# Nanobody design against the Helicobacter RQC P-site tRNA stabilizing factor

Target sequence: MRIDKFLQSVGLVKRRVLATDMCNVGAVWLNGSCAKASKEVKAGDTISLHYLKGIEEYTILQIPALKNVPRKDTHLYIAPKTKE

Starting nanobody, numbered sequentially along the chain: QWQLVESGGGLVQAGGSLRLSCTASGFTFSILFEGWYRQTAGNEREWVAFILAGDLTNYADSVKGRFTISRDNAKNTVYLQMNSLKPEDTAVYYCAAFAASSDSFSDGEKYWGQGTPVTVSS

All structures and binding effects described here come from computation, not experiment.

## L32N/S104P

The predicted verdict on L32N/S104P in the binder is that binding worsens. The substitutions put a polar amide in CDR1 and a rigid proline in CDR3. Neither this variant nor the starting design can be placed reliably on the target, so contacts cannot explain the difference. The starting design remains the current lead.

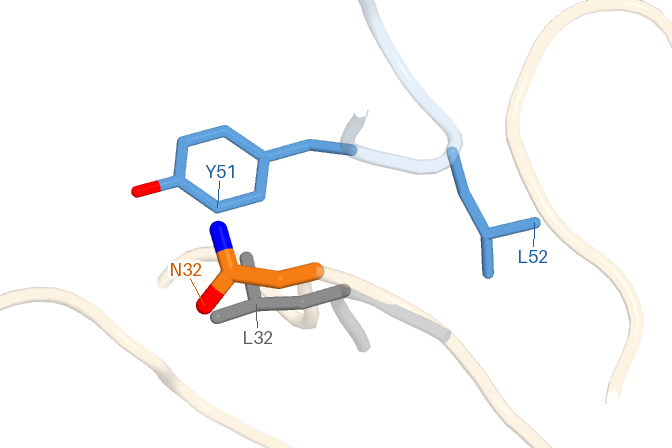
L32N near target Tyr51 and Leu52, with the old side chain gray, the new one orange and target residues blue. Dashes in these pictures mark polar contacts in a single prediction; the discussion ignores those that don't recur across predictions.

## F33I/A53S

The model estimates that F33I/A53S boosts binding greatly, and this variant becomes the current lead. The binder now takes a defined pose. In CDR2, Ser53 hydrogen-bonds to target His50, rests against His50 and Gly54, and pairs its backbone with that of Tyr51. In CDR1, Ile33 only grazes target Val25, Ala27 and His50 through Leu52.

The added hydroxyl may anchor CDR2, while removing an aromatic ring may let CDR1 approach, but their contributions cannot be separated.

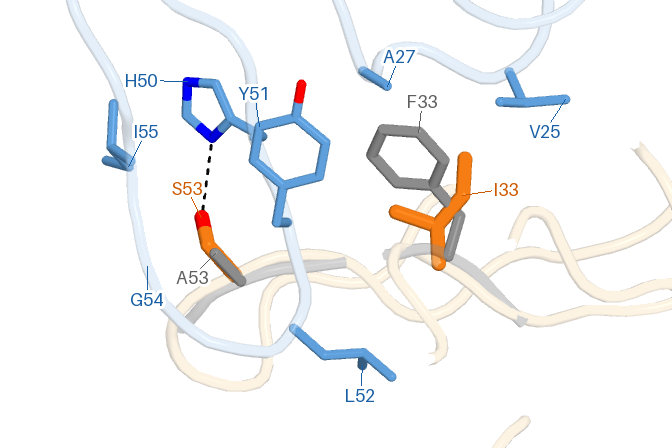
F33I/A53S with target Val25, Ala27, His50, Tyr51, Leu52, Gly54 and Ile55.

## N58F/E109D

The N58F/E109D form is predicted to grip the target far less tightly, and is dropped. In the current lead, CDR2 Asn58 hydrogen-bonds to the backbone of target Val25, and CDR3 Glu109 forms salt bridges with target Lys14 and Arg15. The variant has no dependable pose. Phenylalanine cannot replace the amide's hydrogen bond, a plausible cause, although the shorter acid may contribute.

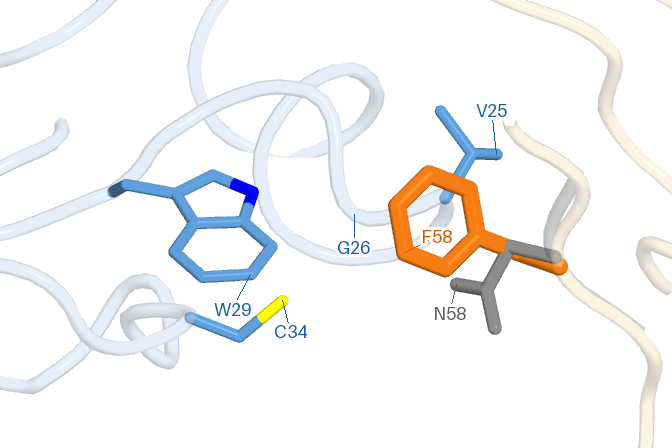
N58F laid onto the earlier design's pose, beside target Val25, Gly26, Trp29 and Cys34.

## F105I

Introduced into the binder, F105I leaves predicted affinity about the same. CDR3 Phe105 only brushes target Leu12, whereas Ile105 settles against Leu18, Met22 and Tyr51. Binder Ile33 also gains packing with target Met22, and binder Ser106 a backbone hydrogen bond with target Lys14. The contacts do not explain why these additions bring no benefit. Phe105 stays.

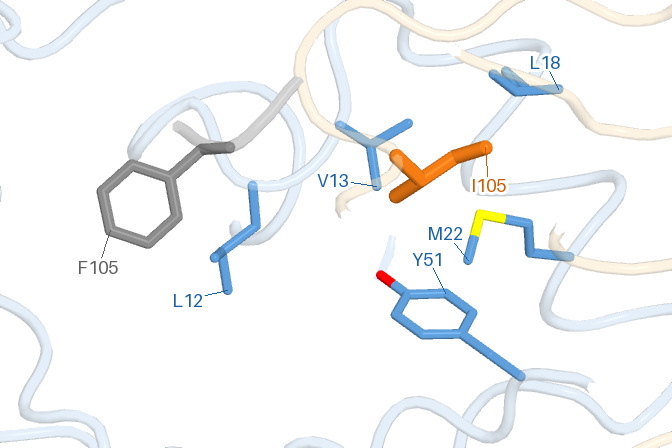
F105I, with the old binder laid onto the new pose, among target Leu12, Val13, Leu18, Met22 and Tyr51.

## S53F/L56D

Modelled binding after S53F/L56D is worse than that of the current lead. Binder Phe53 keeps the backbone bond to target Tyr51 and spreads over Leu52 through Ile55, but gives up serine's hydrogen bond and packing with His50. Also in CDR2, Asp56 loses leucine's faint contact with target Trp29 and His50, and binder Leu52 comes away from target Gly26. The added hydrophobic surface apparently fails to repay these losses, and neither substitution is kept.

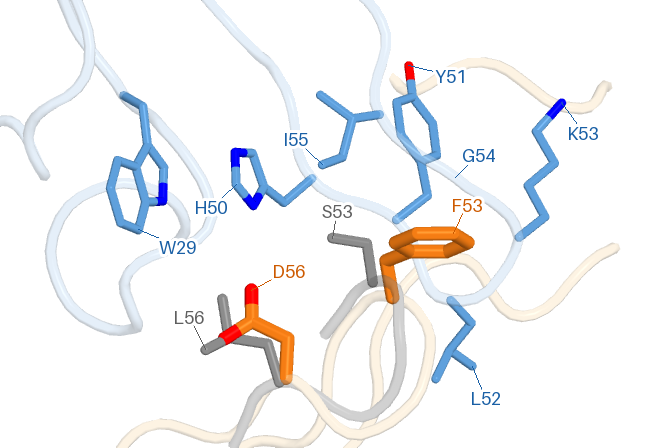
S53F/L56D with target Trp29 and His50 through Ile55.

## F98L/E109W

For F98L/E109W, the computed verdict is much weaker binding, so the current lead stands. Its CDR3 Phe98 lies against Leu18, Asp21 and Met22 on a target helix, while its Glu109 pairs with target Lys14 and Arg15. The variant no longer docks convincingly. Leucine may cover the helix less well than a flat ring, and tryptophan cannot form salt bridges. Either could be responsible.

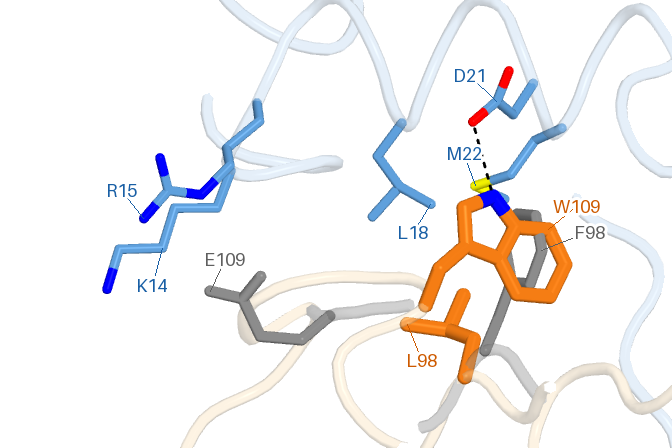
F98L/E109W with target Lys14, Arg15, Leu18, Asp21 and Met22.

## G108L

The model estimates that G108L diminishes binding. CDR3 Gly108 sits at the edge of contact with target Lys14 and Leu18. Leucine reaches target Met22, but binder Ser53 loses both its hydrogen bond and its packing with target His50. Bulk here seems to shift the binder at the expense of CDR2, and glycine is retained.

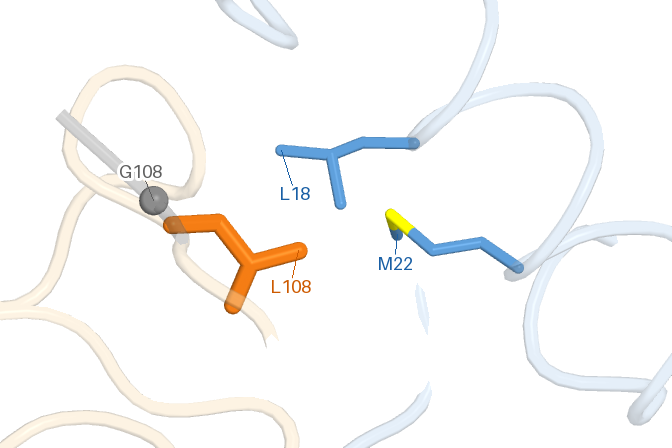
G108L beside target Leu18 and Met22.

## F98K/K110N

The F98K/K110N form is expected to hold the target much more weakly, and is set aside. It has no reliable pose. Lys98 puts a charge where the binder's ring covered target Leu18, Asp21 and Met22, and neutral Asn110 cannot keep CDR3's salt bridge to Asp21. Both substitutions face the same helix, and the loss of hydrophobic cover is a likely but unisolated cause.

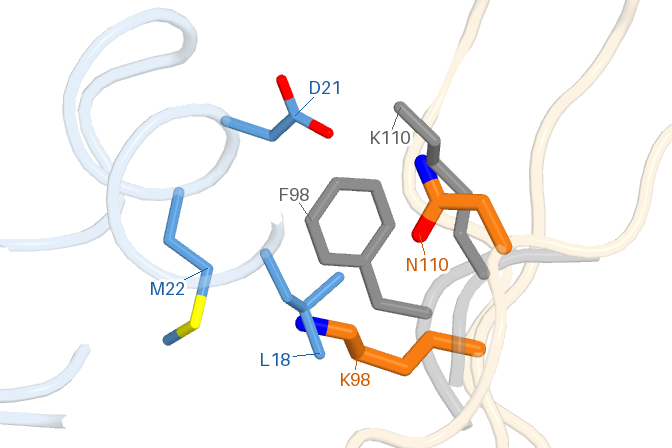
F98K/K110N laid onto the earlier design's pose, with target Leu18, Asp21 and Met22.

## D103G

Introducing D103G improves predicted affinity, and this variant becomes the current lead. CDR3 Asp103 has no stable target partner, and Gly103 only skims target Tyr51 and Lys53, so direct contacts explain little. Removing the charge or freeing the backbone may help the loop settle. Consistent with that, binder Phe105 now lies among target Val13, Met22, Leu49 and Tyr51.

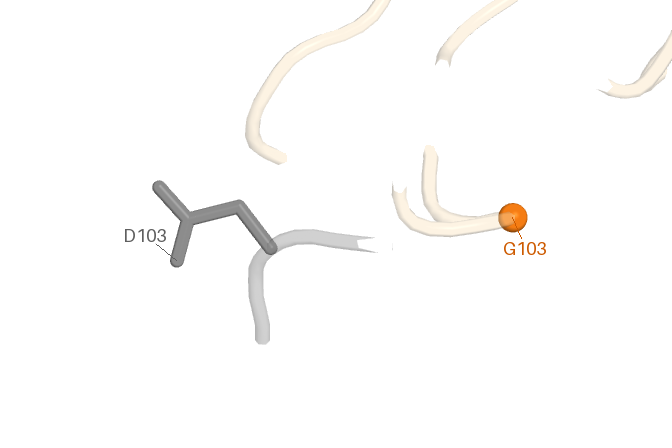
D103G, with the old binder laid onto the new pose and no target residue near enough to draw.

## N58V/S106L

Computed binding after N58V/S106L falls far below that of the current lead, and the pair is discarded. No trustworthy pose remains. Valine cannot reproduce the hydrogen bond from binder Asn58 to the backbone of target Val25. CDR3 Ser106 bonds to target Leu12 backbone to backbone, which leucine could do in principle, though its bulk may prevent the close approach.

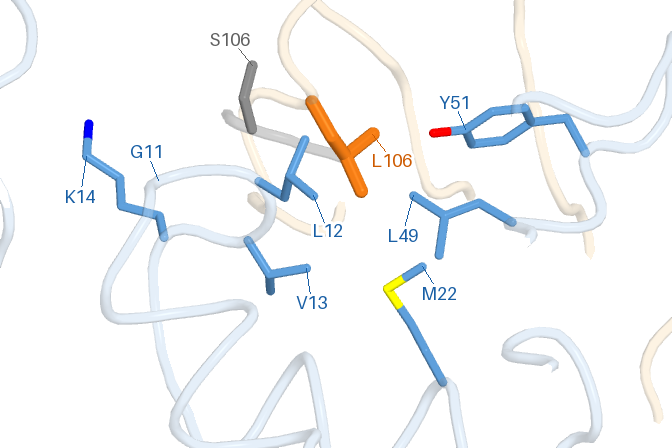
S106L with target Gly11 through Lys14, Met22, Leu49 and Tyr51.

## F105W

The predicted verdict on F105W is that binding holds steady. Binder Trp105 keeps phenylalanine's packing with target Met22, Leu49 and Tyr51 and adds a hydrogen bond to the His50 backbone, while binder Ile31 gains contact with target Leu52. However, packing with target Val13 and the backbone's bonds to Lys14 and Tyr51 disappear. Gains and losses appear to cancel, and Phe105 stays.

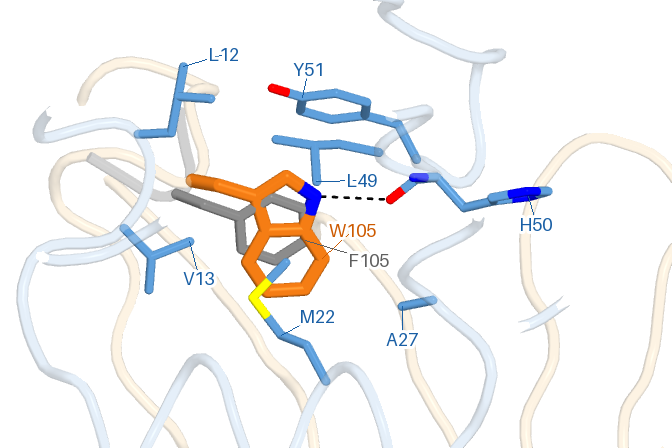
F105W among target Leu12, Val13, Met22, Ala27 and Leu49 through Tyr51.

## S53P/G108E

By the model's estimate, S53P/G108E sharply diminishes binding, leaving the current lead in place. The variant's position on the target is uncertain. Proline removes the binder hydroxyl that suits target His50 and constrains a backbone that paired with target Tyr51. Glutamate adds bulk and charge where glycine lay near target Lys14 and Leu18. Either change could upset the fit.

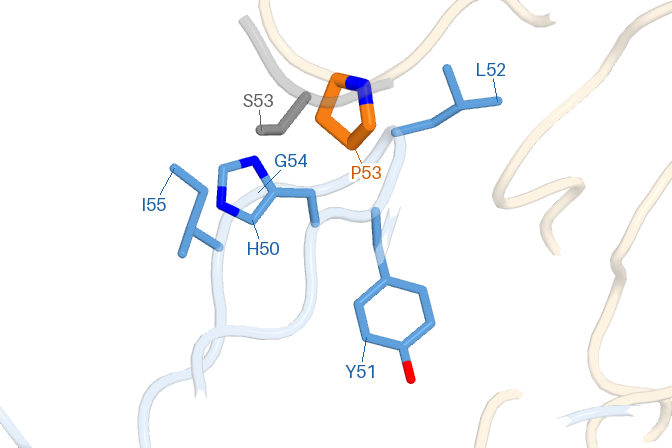
S53P with target His50, Tyr51, Leu52, Gly54 and Ile55.

## S104K/F105Y

The S104K/F105Y form is predicted to grip the target more tightly, and becomes the current lead. Binder Ser104 hardly reached target Tyr51, whereas Lys104 lies against Glu56 and forms a salt bridge with it. Binder Tyr105 preserves phenylalanine's packing with target Val13, Met22, Leu49 and Tyr51 and its backbone bonds to Lys14 and Tyr51. It also contacts His50 and hydrogen-bonds to that residue's backbone.

In CDR2, binder Leu52 and Gly54 both gain backbone bonds with target Leu52. Tyrosine seems to offer tryptophan's extra hydrogen bond without its sacrifices, although the salt bridge could equally account for the gain.

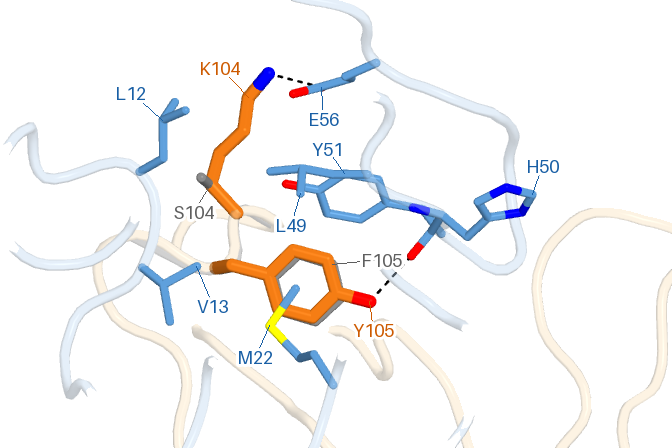
S104K/F105Y with target Leu12, Val13, Met22, Leu49 through Tyr51, and Glu56.

## I31W/G108S

Introduced into the binder, I31W/G108S severely compromises predicted affinity and is not kept. CDR1 Ile31 sits against target Leu52, which the larger tryptophan scarcely contacts. Binder Ser108, like glycine, only grazes target Lys14 and Leu18. The backbone bond between binder Leu52 and target Leu52 is lost, as is that from binder Tyr105 to target Tyr51. A poorly fitting indole may displace the binder, but serine cannot be cleared.

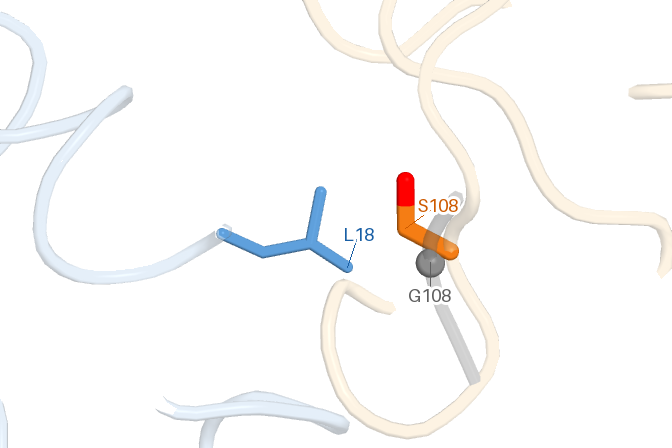
G108S beside target Leu18.

## L56I/G108A

Modelled binding after L56I/G108A is on par with that of the current lead, which is retained. Binder Ile56 rests on target His50, where leucine only brushed Trp29 and His50. Binder Ala108 keeps glycine's marginal contact with target Lys14 and Leu18, suggesting that a methyl group fits here.

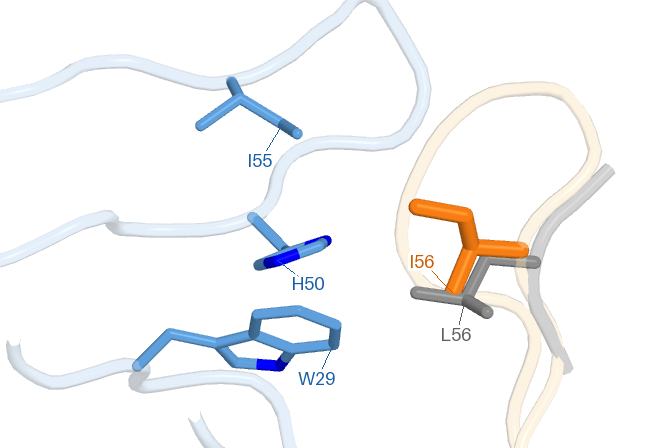
L56I with target Trp29, His50 and Ile55.

## E109D/K110I

The model estimates that E109D/K110I makes little difference to binding, and neither substitution is adopted. Binder Asp109 keeps the salt bridge to target Arg15 but loses the one to Lys14. Binder Ile110 trades lysine's salt bridge with target Asp21 for packing against Leu18 and Asp21, which may compensate. This tolerance points toward N58F as the main liability in N58F/E109D, though the backgrounds differ.

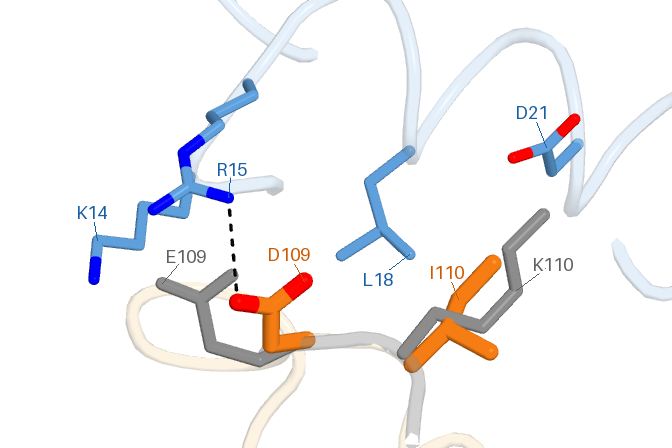
E109D/K110I with target Lys14, Arg15, Leu18 and Asp21.

## F50V/F98W

The F50V/F98W form is expected to grip less tightly, so both phenylalanines stay. CDR2 position 50 contacts target Val25 with either side chain. Binder Trp98 keeps target Leu18 and Asp21, hydrogen-bonds to the latter, and exchanges Met22 for Val25.

Elsewhere, binder Lys110 gains packing with target Asp21, and binder Ser53 regains a backbone bond to target Tyr51 but stops packing against His50. Binder Leu52 loses its contact with target Gly26 and its backbone bond to target Leu52. The disturbance to CDR2 may outweigh the additions.

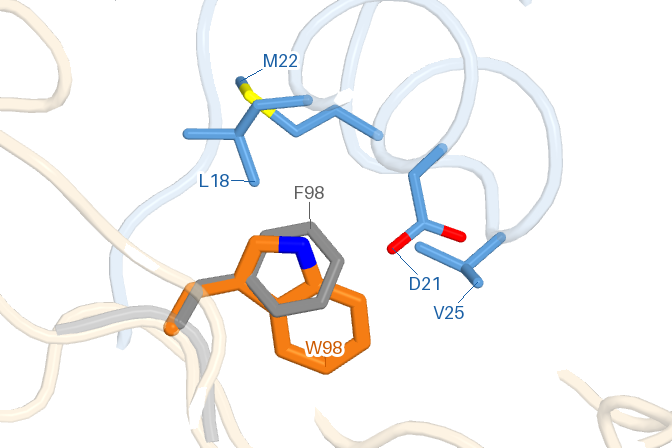
F98W with target Leu18, Asp21, Met22 and Val25.

## L56I

Introduced alone, L56I conserves predicted affinity. The binder's isoleucine again lies against target His50 in place of leucine's glancing contacts with Trp29 and His50. This extra packing appears to be worth little, and Leu56 stays.

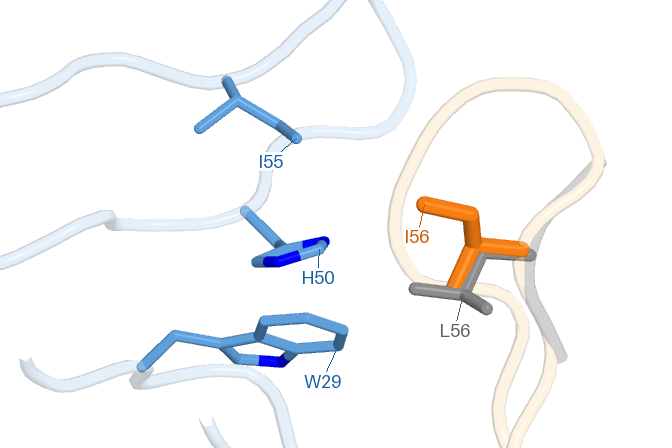
L56I beside target Trp29, His50 and Ile55.

## L32T/G103L

Computed binding after L32T/G103L is far worse than that of the current lead, and the variant is dropped. It has no credible pose. In the lead, CDR1 Leu32 leans on target Tyr51 and pairs its backbone with target Leu52, while binder Gly103 just reaches Tyr51. Shorter, polar threonine may weaken that packing, and leucine may undo the loop fit that glycine allowed.

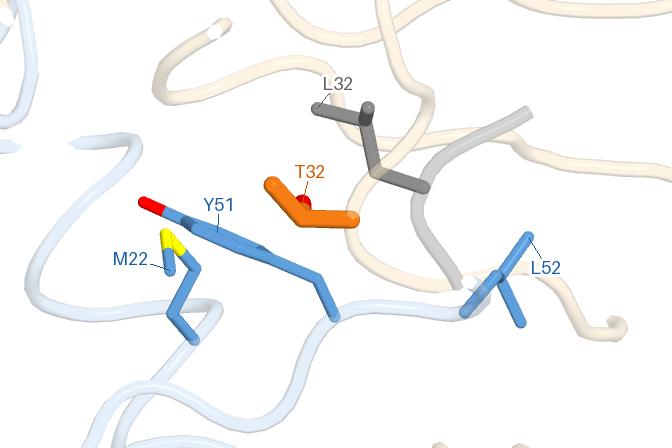
L32T with target Met22, Tyr51 and Leu52.

## The resulting design

The best design carries F33I/A53S/D103G/S104K/F105Y. It is predicted to bind far better than the starting nanobody, with a confidently modelled interface.

Final sequence: QWQLVESGGGLVQAGGSLRLSCTASGFTFSILIEGWYRQTAGNEREWVAFILSGDLTNYADSVKGRFTISRDNAKNTVYLQMNSLKPEDTAVYYCAAFAASSGKYSDGEKYWGQGTPVTVSS

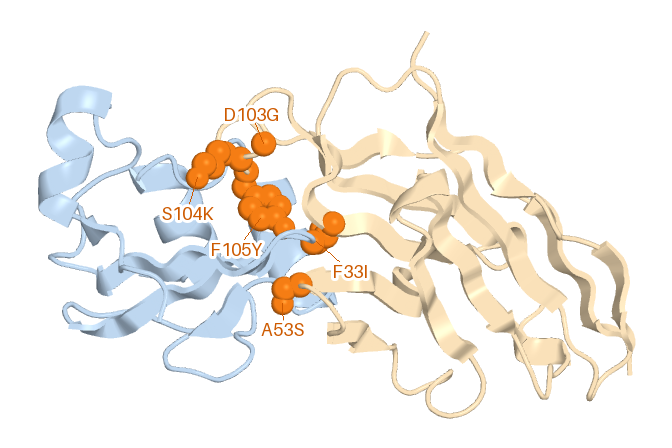
The whole final complex, with the target pale blue, the binder pale orange and side chains that differ from the start as orange spheres.

## What the target wants from a binder

The predictions favor a binder that engages both the target's Leu49 to Glu56 stretch and its Leu18 to Val25 helix. Along the first, binder Leu32, Leu52 and Gly54 make backbone bonds with target Leu52, supported by aliphatic side chains at binder positions 31 to 33 and a small hydroxyl at 53 for target His50. Along the helix, the favored binder residues are phenylalanines at 50 and 98 and an amide at 58 for the target Val25 backbone. Framework Trp47 also contacts this helix but is untested.

In CDR3, the predictions favor glycine at 103, a positive charge at 104 facing target Glu56, and tyrosine at 105, which combines hydrophobic packing with a bond to the target backbone. An acid at 109 complements target Lys14 and Arg15. There is some latitude in that acid's length and at 110, and isoleucine is tolerated at 56, as is alanine at 108.

The predictions argue against leucine at binder position 108. They also disfavor variants with bulk at 31, 53, 103 or 106, proline at 53, polar residues at 32, or replacements for Asn58 or Phe98, although these warnings rest on paired substitutions. New contacts repeatedly fail to improve predicted binding when existing hydrogen bonds are lost in exchange.